The target was a phage ABA sandwich domain-containing protein from Butyrivibrio, and the sequence modelled may be only one domain of it:
Target sequence: MEILESKEQKLFARNLICVGIDRCENGDFCGRIWEPYDDQPFEFTGINDMVIHMDDLYDEWNYPQRALNERSFLRTHESTRTNIIRDDGFVEKIDRLQKMRGEIGTFIVQVKFRQHATWQGVVVWAEENKRGNFRSAMELVHLIDHAISKGLLIK
The binder was a 68-residue minibinder, and the first parent sequence was:
Starting binder: MTLREFLKEMERLLKEEGLSEEQGEEFFQEFLRELKDYYKKYGKPSLEDTSRETLRDFVKEMKKRFLR

Folding the sequences together gives this model.
């Protein structure tokens, strides 16, 4: 028999995002996005609004950098090592971010790479303390949908 | 359509158009941006107003833009 210590799944990244799902409207999710550099959450209506806003944030921060291979649909900066600014209060902001909760589900998202015009990273379902990996934004959306939709009828 | 229906239909249409899983995942975000721009322009706020035929047209248009 193995005794497993239950550990809080925490993520640490300067581009960490907390996605709170607050309700289902017309069969789609609505909620809020918290990020480290703005005290006001972004309210999204629908999963496309969520995904596009997250990608816009990553572009604003230029982190993670978009891959610059021959099939990139958008060119990013010519710099090979452009990063978001250093912030000495960063750790406290990341800790506060992970305490935010949506009304029906909360997903702490770290996008590590933006290769092949999409995302790769790690997500934590805060309420269940479960970690998952995703290799695309589409896969992340599937993970959120499956986590929230169990036992619910989506109209 | 619902989000669940949207995801299933998108995967089906990508396969019908001969797109690999990788290509479909690459097109997903650009497709969502096009859809968001379309909704903003015509005042349609959600997937509720998206028909399967509209989705098919978008997938075919994306294929033309990014594979040719």
């Amino acid at each position: 028999m193995e005794i497993l210590e239950s550990k809080e799944q925490k993520l640490f990244a300067r581009n960490l995002i907390c996605v709170g799902i607050d309700r289902c409207e017309n069969g789609d999710f609505c909620g809020r996005i918290w990020e480290p550099y703005d005290d006001q959450p972004f309210e999204f209506t629908g999963i496309n609004d969520m995904v596009i806003h997250m990608d816009d944030l990553y572009d604003e921060w230029n982190y993670p950098q978009r891959a610059l291979n021959e099939r990139s649909f958008l060119r990013t900066h010519e710099s090979t090592r452009t990063n978001i600014i250093r912030d000495d209060g960063f750790v406290e902001k990341i800790d506060r971010l992970q305490k935010m909760r949506g009304e029906i589900g909360t997903f702490i998202v770290q996008v590590k790479f933006r290769q092949h015009a999409t995302w790769q990273g790690v997500v934590v379902w805060a309420e269940e303390n479960k970690r998952g990996n995703f290799r695309s934004a589409m896969e992340l959306v599937h993970l959120i949908d499956h986590a929230i939709s169990k036992g619910l009828l989506i109209k | 359509m619902t989000l669940r229906e949207f995801l299933k239909e998108m995967e089906r249409l990508l396969k019908e158009e001969g797109l690999s899983e990788e290509q479909g995942e690459e097109f997903f975000q650009e497709f969502l941006r096009e859809l968001k721009d379309y909704y903003k322009k015509y005042g349609k706020p959600s997937l509720e107003d998206t028909s399967r035929e509209t989705l098919r047209d978008f997938v075919k248009e994306m294929k033309k833009r990014f594979l040719r």

The binding site on the target combined two helices, one contributing I47, N48, D49, V51, I52, D55 and D56 and the other A137, M138, V141, H142 and D145, with the strand residues D28 and F29 and the loop residues N26, G27 and H116 to W119. It therefore offered nonpolar patches beside a marked cluster of acidic groups. The binder met it with two helices and a loop. On its first helix, L3 and L7 lay against the target's nonpolar side chains; on its second, F28 and L32 did the same while R33 and K36 paired with acids; in the loop, L47 and E48 reached D28 and N26. No binding experiment was performed: the structures, and every effect on affinity described below, are computed predictions.

The first variant carried L47F, in the binder's loop. After this change, the predicted affinity for the target was about the same. L47 had rested against the target's D28, and F47 did so too. The larger aromatic ring thus appeared to be tolerated at this contact without adding to it, and the parent sequence was left as it was.

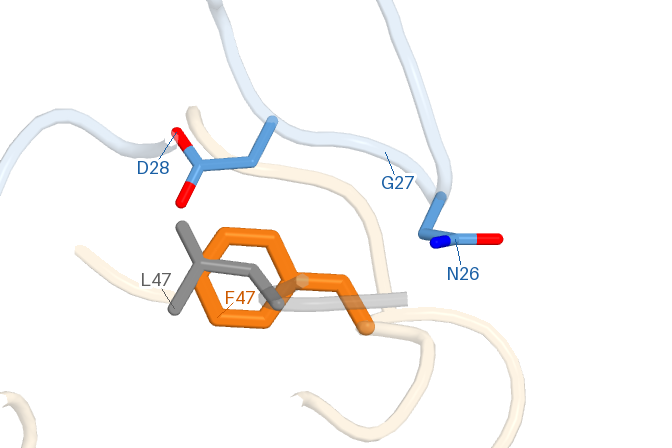
Close-up of L47F, with the old side chain in gray, the new one in orange and the target's N26, G27 and D28 in blue. Each close-up shows one of several predicted models, with close polar atoms joined by dashes; some don't hold up in repeat predictions, and the text doesn't count them.

The next variant carried L7W, on the first helix. Introducing it was predicted to lower binding to the target by a large margin. In the parent sequence, L7 sat against V141 and H142 of the target. The variant could not be placed with confidence, so its new contacts are unknown; the bulk of tryptophan may have been too great for the space leucine had filled. L7 was retained.

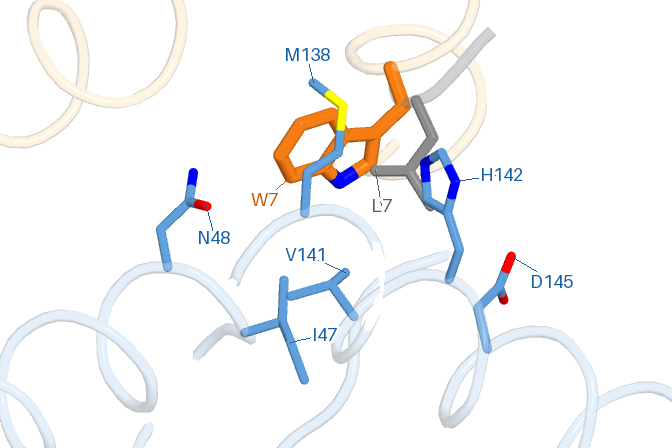
Close-up of L7W beside the target's I47, N48, M138, V141, H142 and D145.

Y39K lay towards the end of the second helix. The mutation strongly boosted the modelled affinity for the target. Y39 had made only slight contact with the target's N48, whereas K39 formed hydrogen bonds to T45, both to its backbone and to its side chain. The gain probably reflected this exchange of an idle aromatic ring for a polar, charged chain with partners in reach. Y39K was carried forward into the parent sequence.

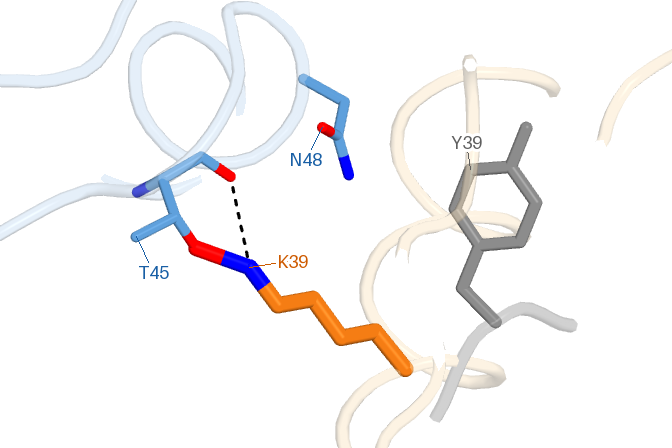
Close-up of Y39K beside the target's T45 and N48.

L47V returned to the loop. The binder's grip on the target was thereby much loosened, according to the prediction. Both leucine and valine touched D28 only lightly, and the one recorded loss was the hydrogen bond between the neighbouring E48 and the target's N26. These contacts do not readily explain so large a drop. The parent sequence kept L47.

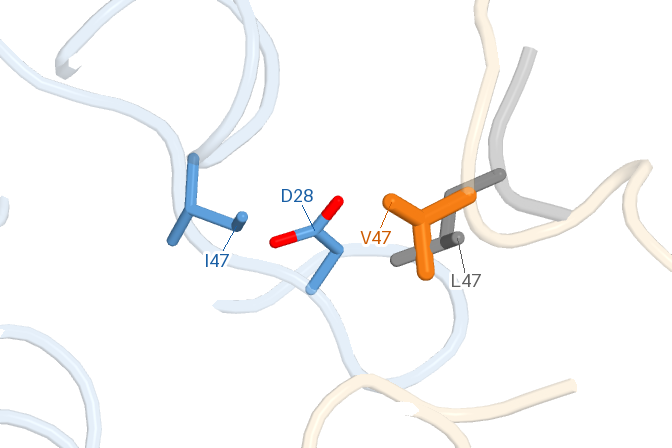
Close-up of L47V beside the target's D28 and I47.

Three changes were then made together: L7Y, E26Q and E48M. According to the structural model, the combination greatly decreased binding to the target. In the parent sequence, L7 contacted V141 and H142, E26 hydrogen-bonded to S72 and lay against L74 and A117, and E48 both touched and hydrogen-bonded to N26. The model gave no reliable placement for the variant, so the fate of these contacts is unknown and the loss cannot be assigned to any one change. None was kept.

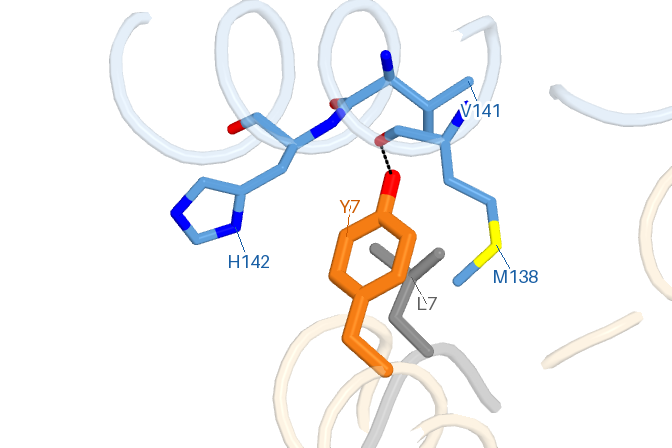
Close-up of L7Y, one of the three changes, beside the target's M138, V141 and H142.

The following variant joined L3H, L35Y and K36L. With these introduced into the binder, binding to the target was expected to weaken greatly. L3 had been held by a backbone-to-backbone hydrogen bond with G27 and had nonpolar neighbours in F29, I47 and V141; L35 lay on N48; K36 formed a salt bridge with D49 and covered I52. K36L removed a positive charge facing an acid, which may have contributed, but the variant's pose was uncertain and the changes were not separated. The parent sequence stood.

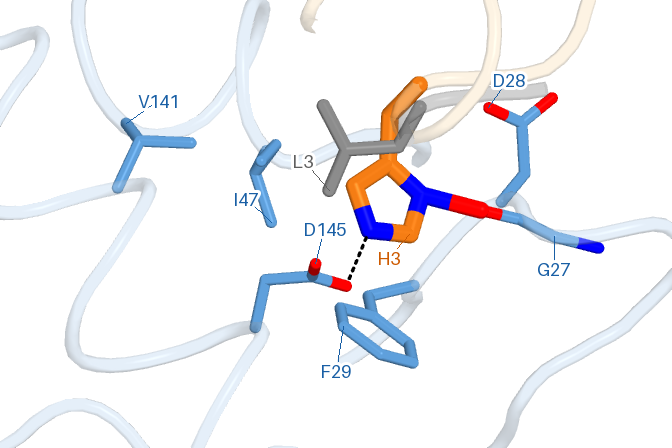
Close-up of L3H, one of the three changes, beside the target's G27, D28, F29, I47, V141 and D145.

L3W, E26V and L47R were also tried together. After these changes, the predicted affinity for the target was much lower. The parent's L3 filled a largely nonpolar spot, E26 had a hydrogen bond to S72, and L47 only grazed D28. Again the model settled on no dependable pose, so neither the new contacts nor the share of each change can be stated. The parent sequence was unchanged.

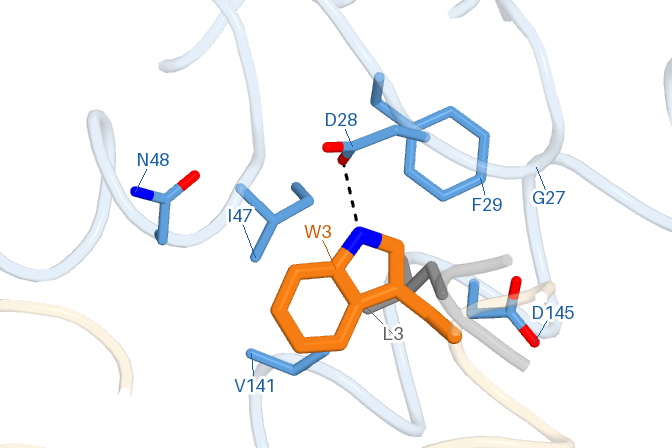
Close-up of L3W, one of the three changes, beside the target's G27, D28, F29, I47, N48, V141 and D145.

F28Q altered the middle of the second helix. Introducing it was predicted to lower binding to the target severely. F28 had lain against A137 and M138; Q28 kept M138 but lost A137. On the first helix, E11 also lost its contacts with M138 and H142. A polar amide was probably a poor substitute for an aromatic ring on this nonpolar patch. F28 was retained.

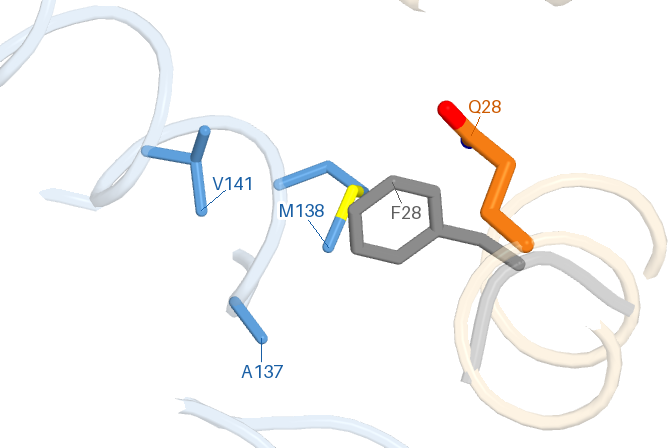
Close-up of F28Q beside the target's A137, M138 and V141.

L3K tested a charged residue at the start of the first helix. The mutation compromised the modelled affinity for the target, though less drastically than the preceding variant. K3 kept the backbone hydrogen bond with G27 and the contacts with D28, F29 and I47, and it gained a salt bridge with D145, but it lost V141. The new ion pair apparently did not repay the placing of a charge among nonpolar side chains. L3 remained in the parent sequence.

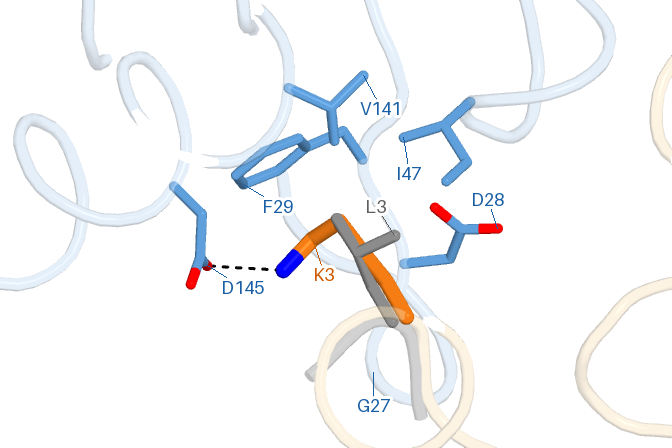
Close-up of L3K beside the target's G27, D28, F29, I47, V141 and D145.

In the next variant, the binder was altered by Q29M, on the second helix. Its predicted grip on the target was thereby tightened, by a clear margin. Q29 had touched only A137, while M29 reached V51, D55 and W119. A flexible, nonpolar side chain seems better suited than an amide to the surface formed by V51 and W119. Q29M joined the parent sequence.

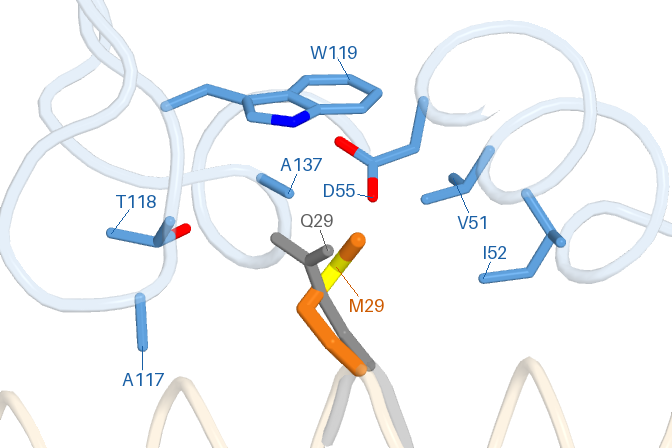
Close-up of Q29M beside the target's V51, I52, D55, A117, T118, W119 and A137.

F28M placed a different nonpolar residue at position 28. According to the structural model, it decreased binding to the target by a large amount. M28 still met M138 but no longer A137, the same contact that was missing with glutamine. Nonpolar character alone was therefore not enough, and the aromatic ring itself may have mattered here. The parent sequence kept F28.

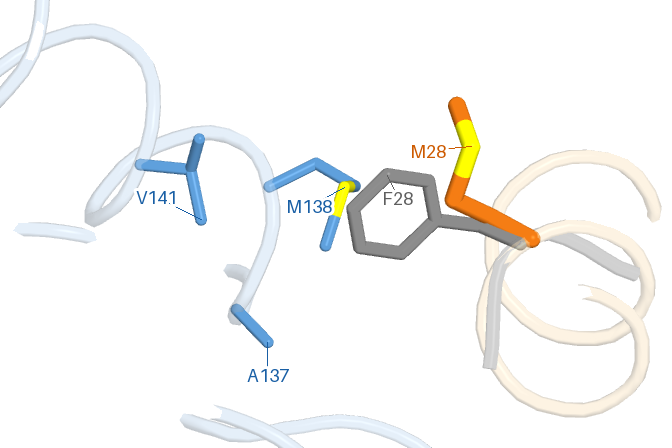
Close-up of F28M beside the target's A137, M138 and V141.

R33F lay further along the same helix. With this change in the binder, binding to the target was expected to weaken greatly. R33 had formed salt bridges with D55 and D56 while lying on I52; F33 held I52 and added L74, but could pair with neither acid. The salt bridge between K36 and D49 disappeared as well. Loss of positive charge beside acidic residues is the likeliest reason. R33 was retained.

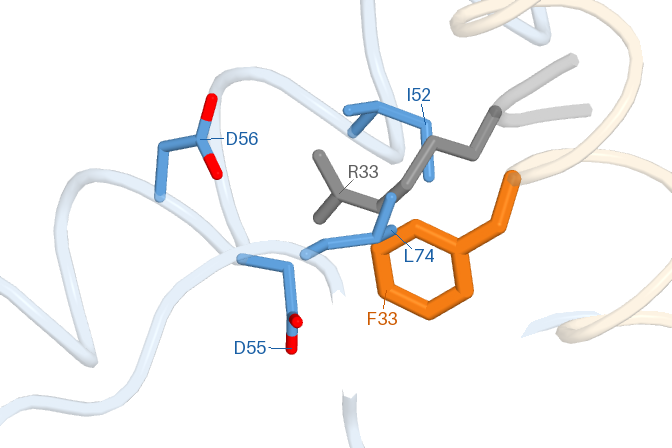
Close-up of R33F beside the target's I52, D55, D56 and L74.

K39F put an aromatic residue back at position 39. After this change, the predicted affinity for the target was far lower. K39 had hydrogen-bonded to the side chain and backbone of T45, and F39 kept only a faint contact with N48. The phenylalanine side chain cannot form such hydrogen bonds, which probably accounts for much of the loss. K39 stayed in the parent sequence.

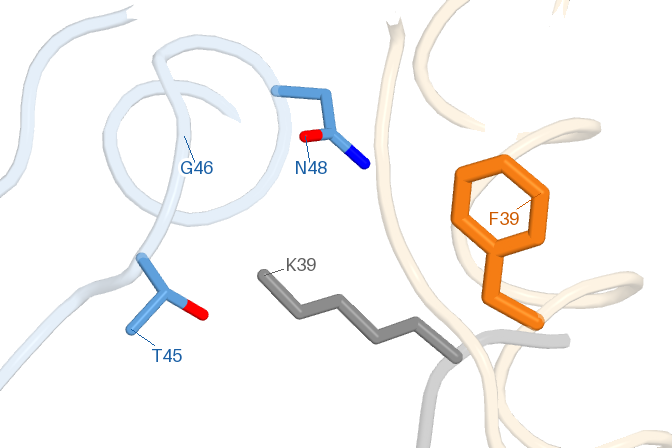
Close-up of K39F beside the target's T45, G46 and N48.

L35D was tested on its own. Introducing it was predicted to lower binding to the target, by a moderate margin. L35 had rested against N48, and D35 instead formed a hydrogen bond to that residue. One polar contact evidently did not compensate in the model, perhaps because the charged group was costlier to bury than leucine. The parent sequence was not altered.

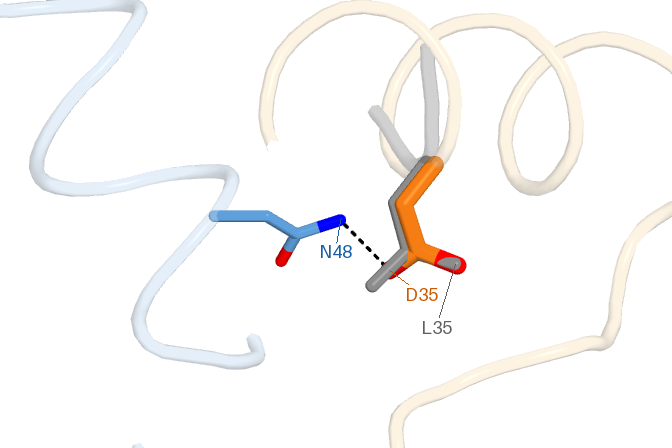
Close-up of L35D beside the target's N48.

L32V shortened a nonpolar side chain on the second helix. The mutation heavily compromised the modelled affinity for the target. L32 had spanned N48, V51 and I52, whereas V32 touched only N48 and I52. The smaller side chain probably left the V51 side of this patch less well filled. K36 also exchanged its salt bridge with D49 for one with D56. L32 was kept.

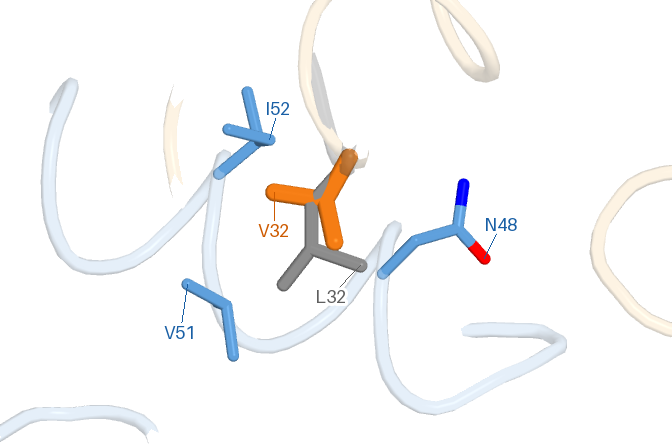
Close-up of L32V beside the target's N48, V51 and I52.

Another variant carried E25D, a change that kept the charge but shortened the side chain. The binder's predicted grip on the target was thereby kept about as it was. E25 had hydrogen-bonded to T118 and S136 and also touched M138; D25 kept the hydrogen bond to S136 and its contact with T118. Preservation of the acidic group and of part of this polar network may explain the tolerance. With no gain, E25 remained.

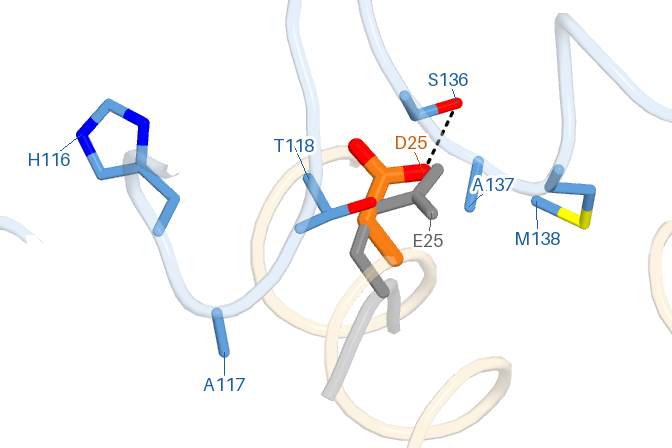
Close-up of E25D beside the target's H116, A117, T118, S136, A137 and M138.

L7H, L35M and E48K were combined in one variant. According to the structural model, they greatly decreased binding to the target. H7 made only weak contact with M138, V141 and H142, M35 hardly met N48, and K48 still touched N26 but lost the hydrogen bond that E48 had made. Weaker contacts at all three positions are consistent with the drop, but their shares cannot be separated. The parent sequence was retained.

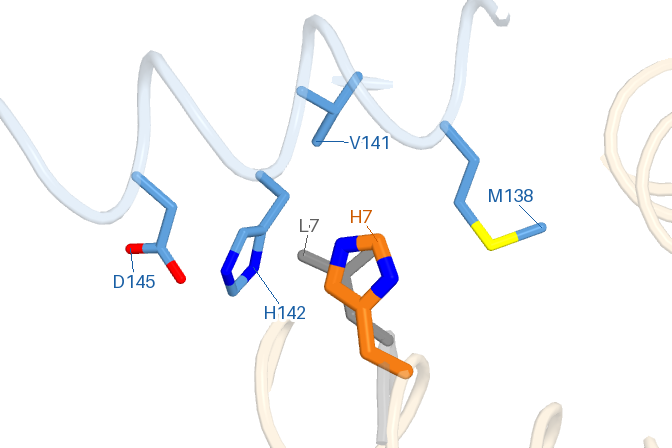
Close-up of L7H, one of the three changes, beside the target's M138, V141, H142 and D145.

L14I, E26W and K36Y were also introduced together. With all three in the binder, binding to the target was expected to improve clearly. I14, like L14, made only marginal contact with M138, and W26 lay on A117 as E26 had. Y36 gave up the salt bridge with D49 but still covered D49 and I52, while L35 lost its contact with N48. The listed contacts do not account for the gain, nor do they show which change produced it. All three entered the parent sequence.

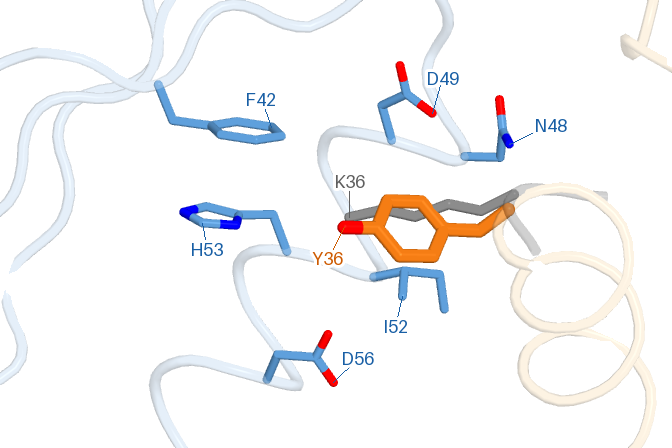
Close-up of K36Y, one of the three changes, beside the target's F42, N48, D49, I52, H53 and D56.

R33W revisited position 33. After this change, the predicted affinity for the target was lower, by a plain margin. R33 had paired with D56 and covered I52. W33 kept I52, added D55 and R75, and formed a hydrogen bond to D55, but it could not replace the salt bridge. As with phenylalanine, the missing positive charge is a likely cause. R33 was kept.

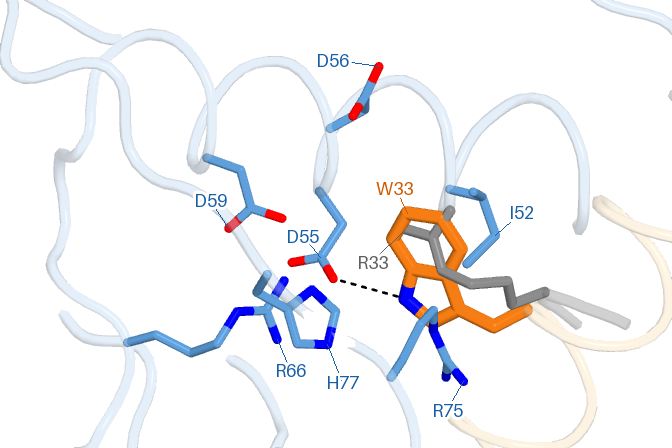
Close-up of R33W beside the target's I52, D55, D56, D59, R66, R75 and H77.

The best design overall was therefore the parent sequence carrying Y39K, Q29M and L14I/E26W/K36Y, which was predicted to bind far more strongly than the starting binder:
Final binder: MTLREFLKEMERLIKEEGLSEEQGEWFFMEFLRELYDYKKKYGKPSLEDTSRETLRDFVKEMKKRFLR

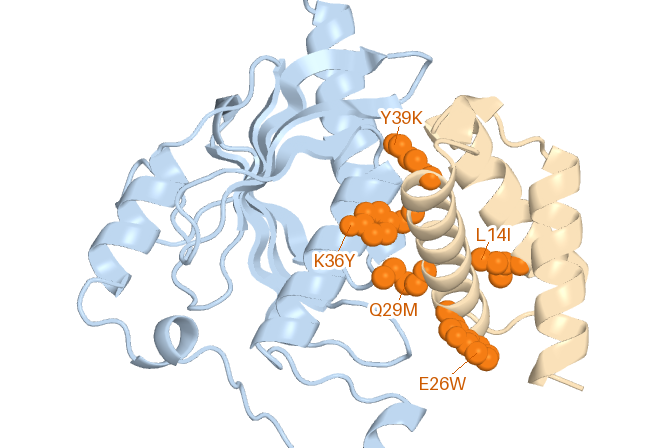
The whole final complex, with the target in pale blue, the binder in pale orange and the side chains that differ from the start as orange spheres.

Taken together, the predictions favored a binder that matched nonpolar side chains to the target's two helices and placed positive charge beside its acids. On the first helix, L3 and L7 were best left as leucine. Lysine at 3 and tryptophan at 7 each lowered the predicted affinity alone, and the other replacements there failed only in combinations. On the second helix, position 28 called for phenylalanine against A137 and M138, since neither glutamine nor methionine sufficed. Position 32 needed the full length of leucine across N48, V51 and I52, and position 29 favored methionine near V51 and W119.

Among the polar positions, 33 called for arginine facing D55 and D56, and aromatic replacements were best avoided. Position 39 favored lysine, which could hydrogen-bond to T45, over tyrosine or phenylalanine. Position 25 needed an acidic side chain near T118 and S136, with either length accepted. Aspartate at 35 was unfavorable, and at 47 phenylalanine was tolerated but valine was not, for reasons the contacts leave open. Advice on the remaining positions is weaker: tryptophan at 26 and tyrosine at 36 were favored only alongside isoleucine at 14, and E48, which hydrogen-bonded to N26, was replaced only in combinations that failed.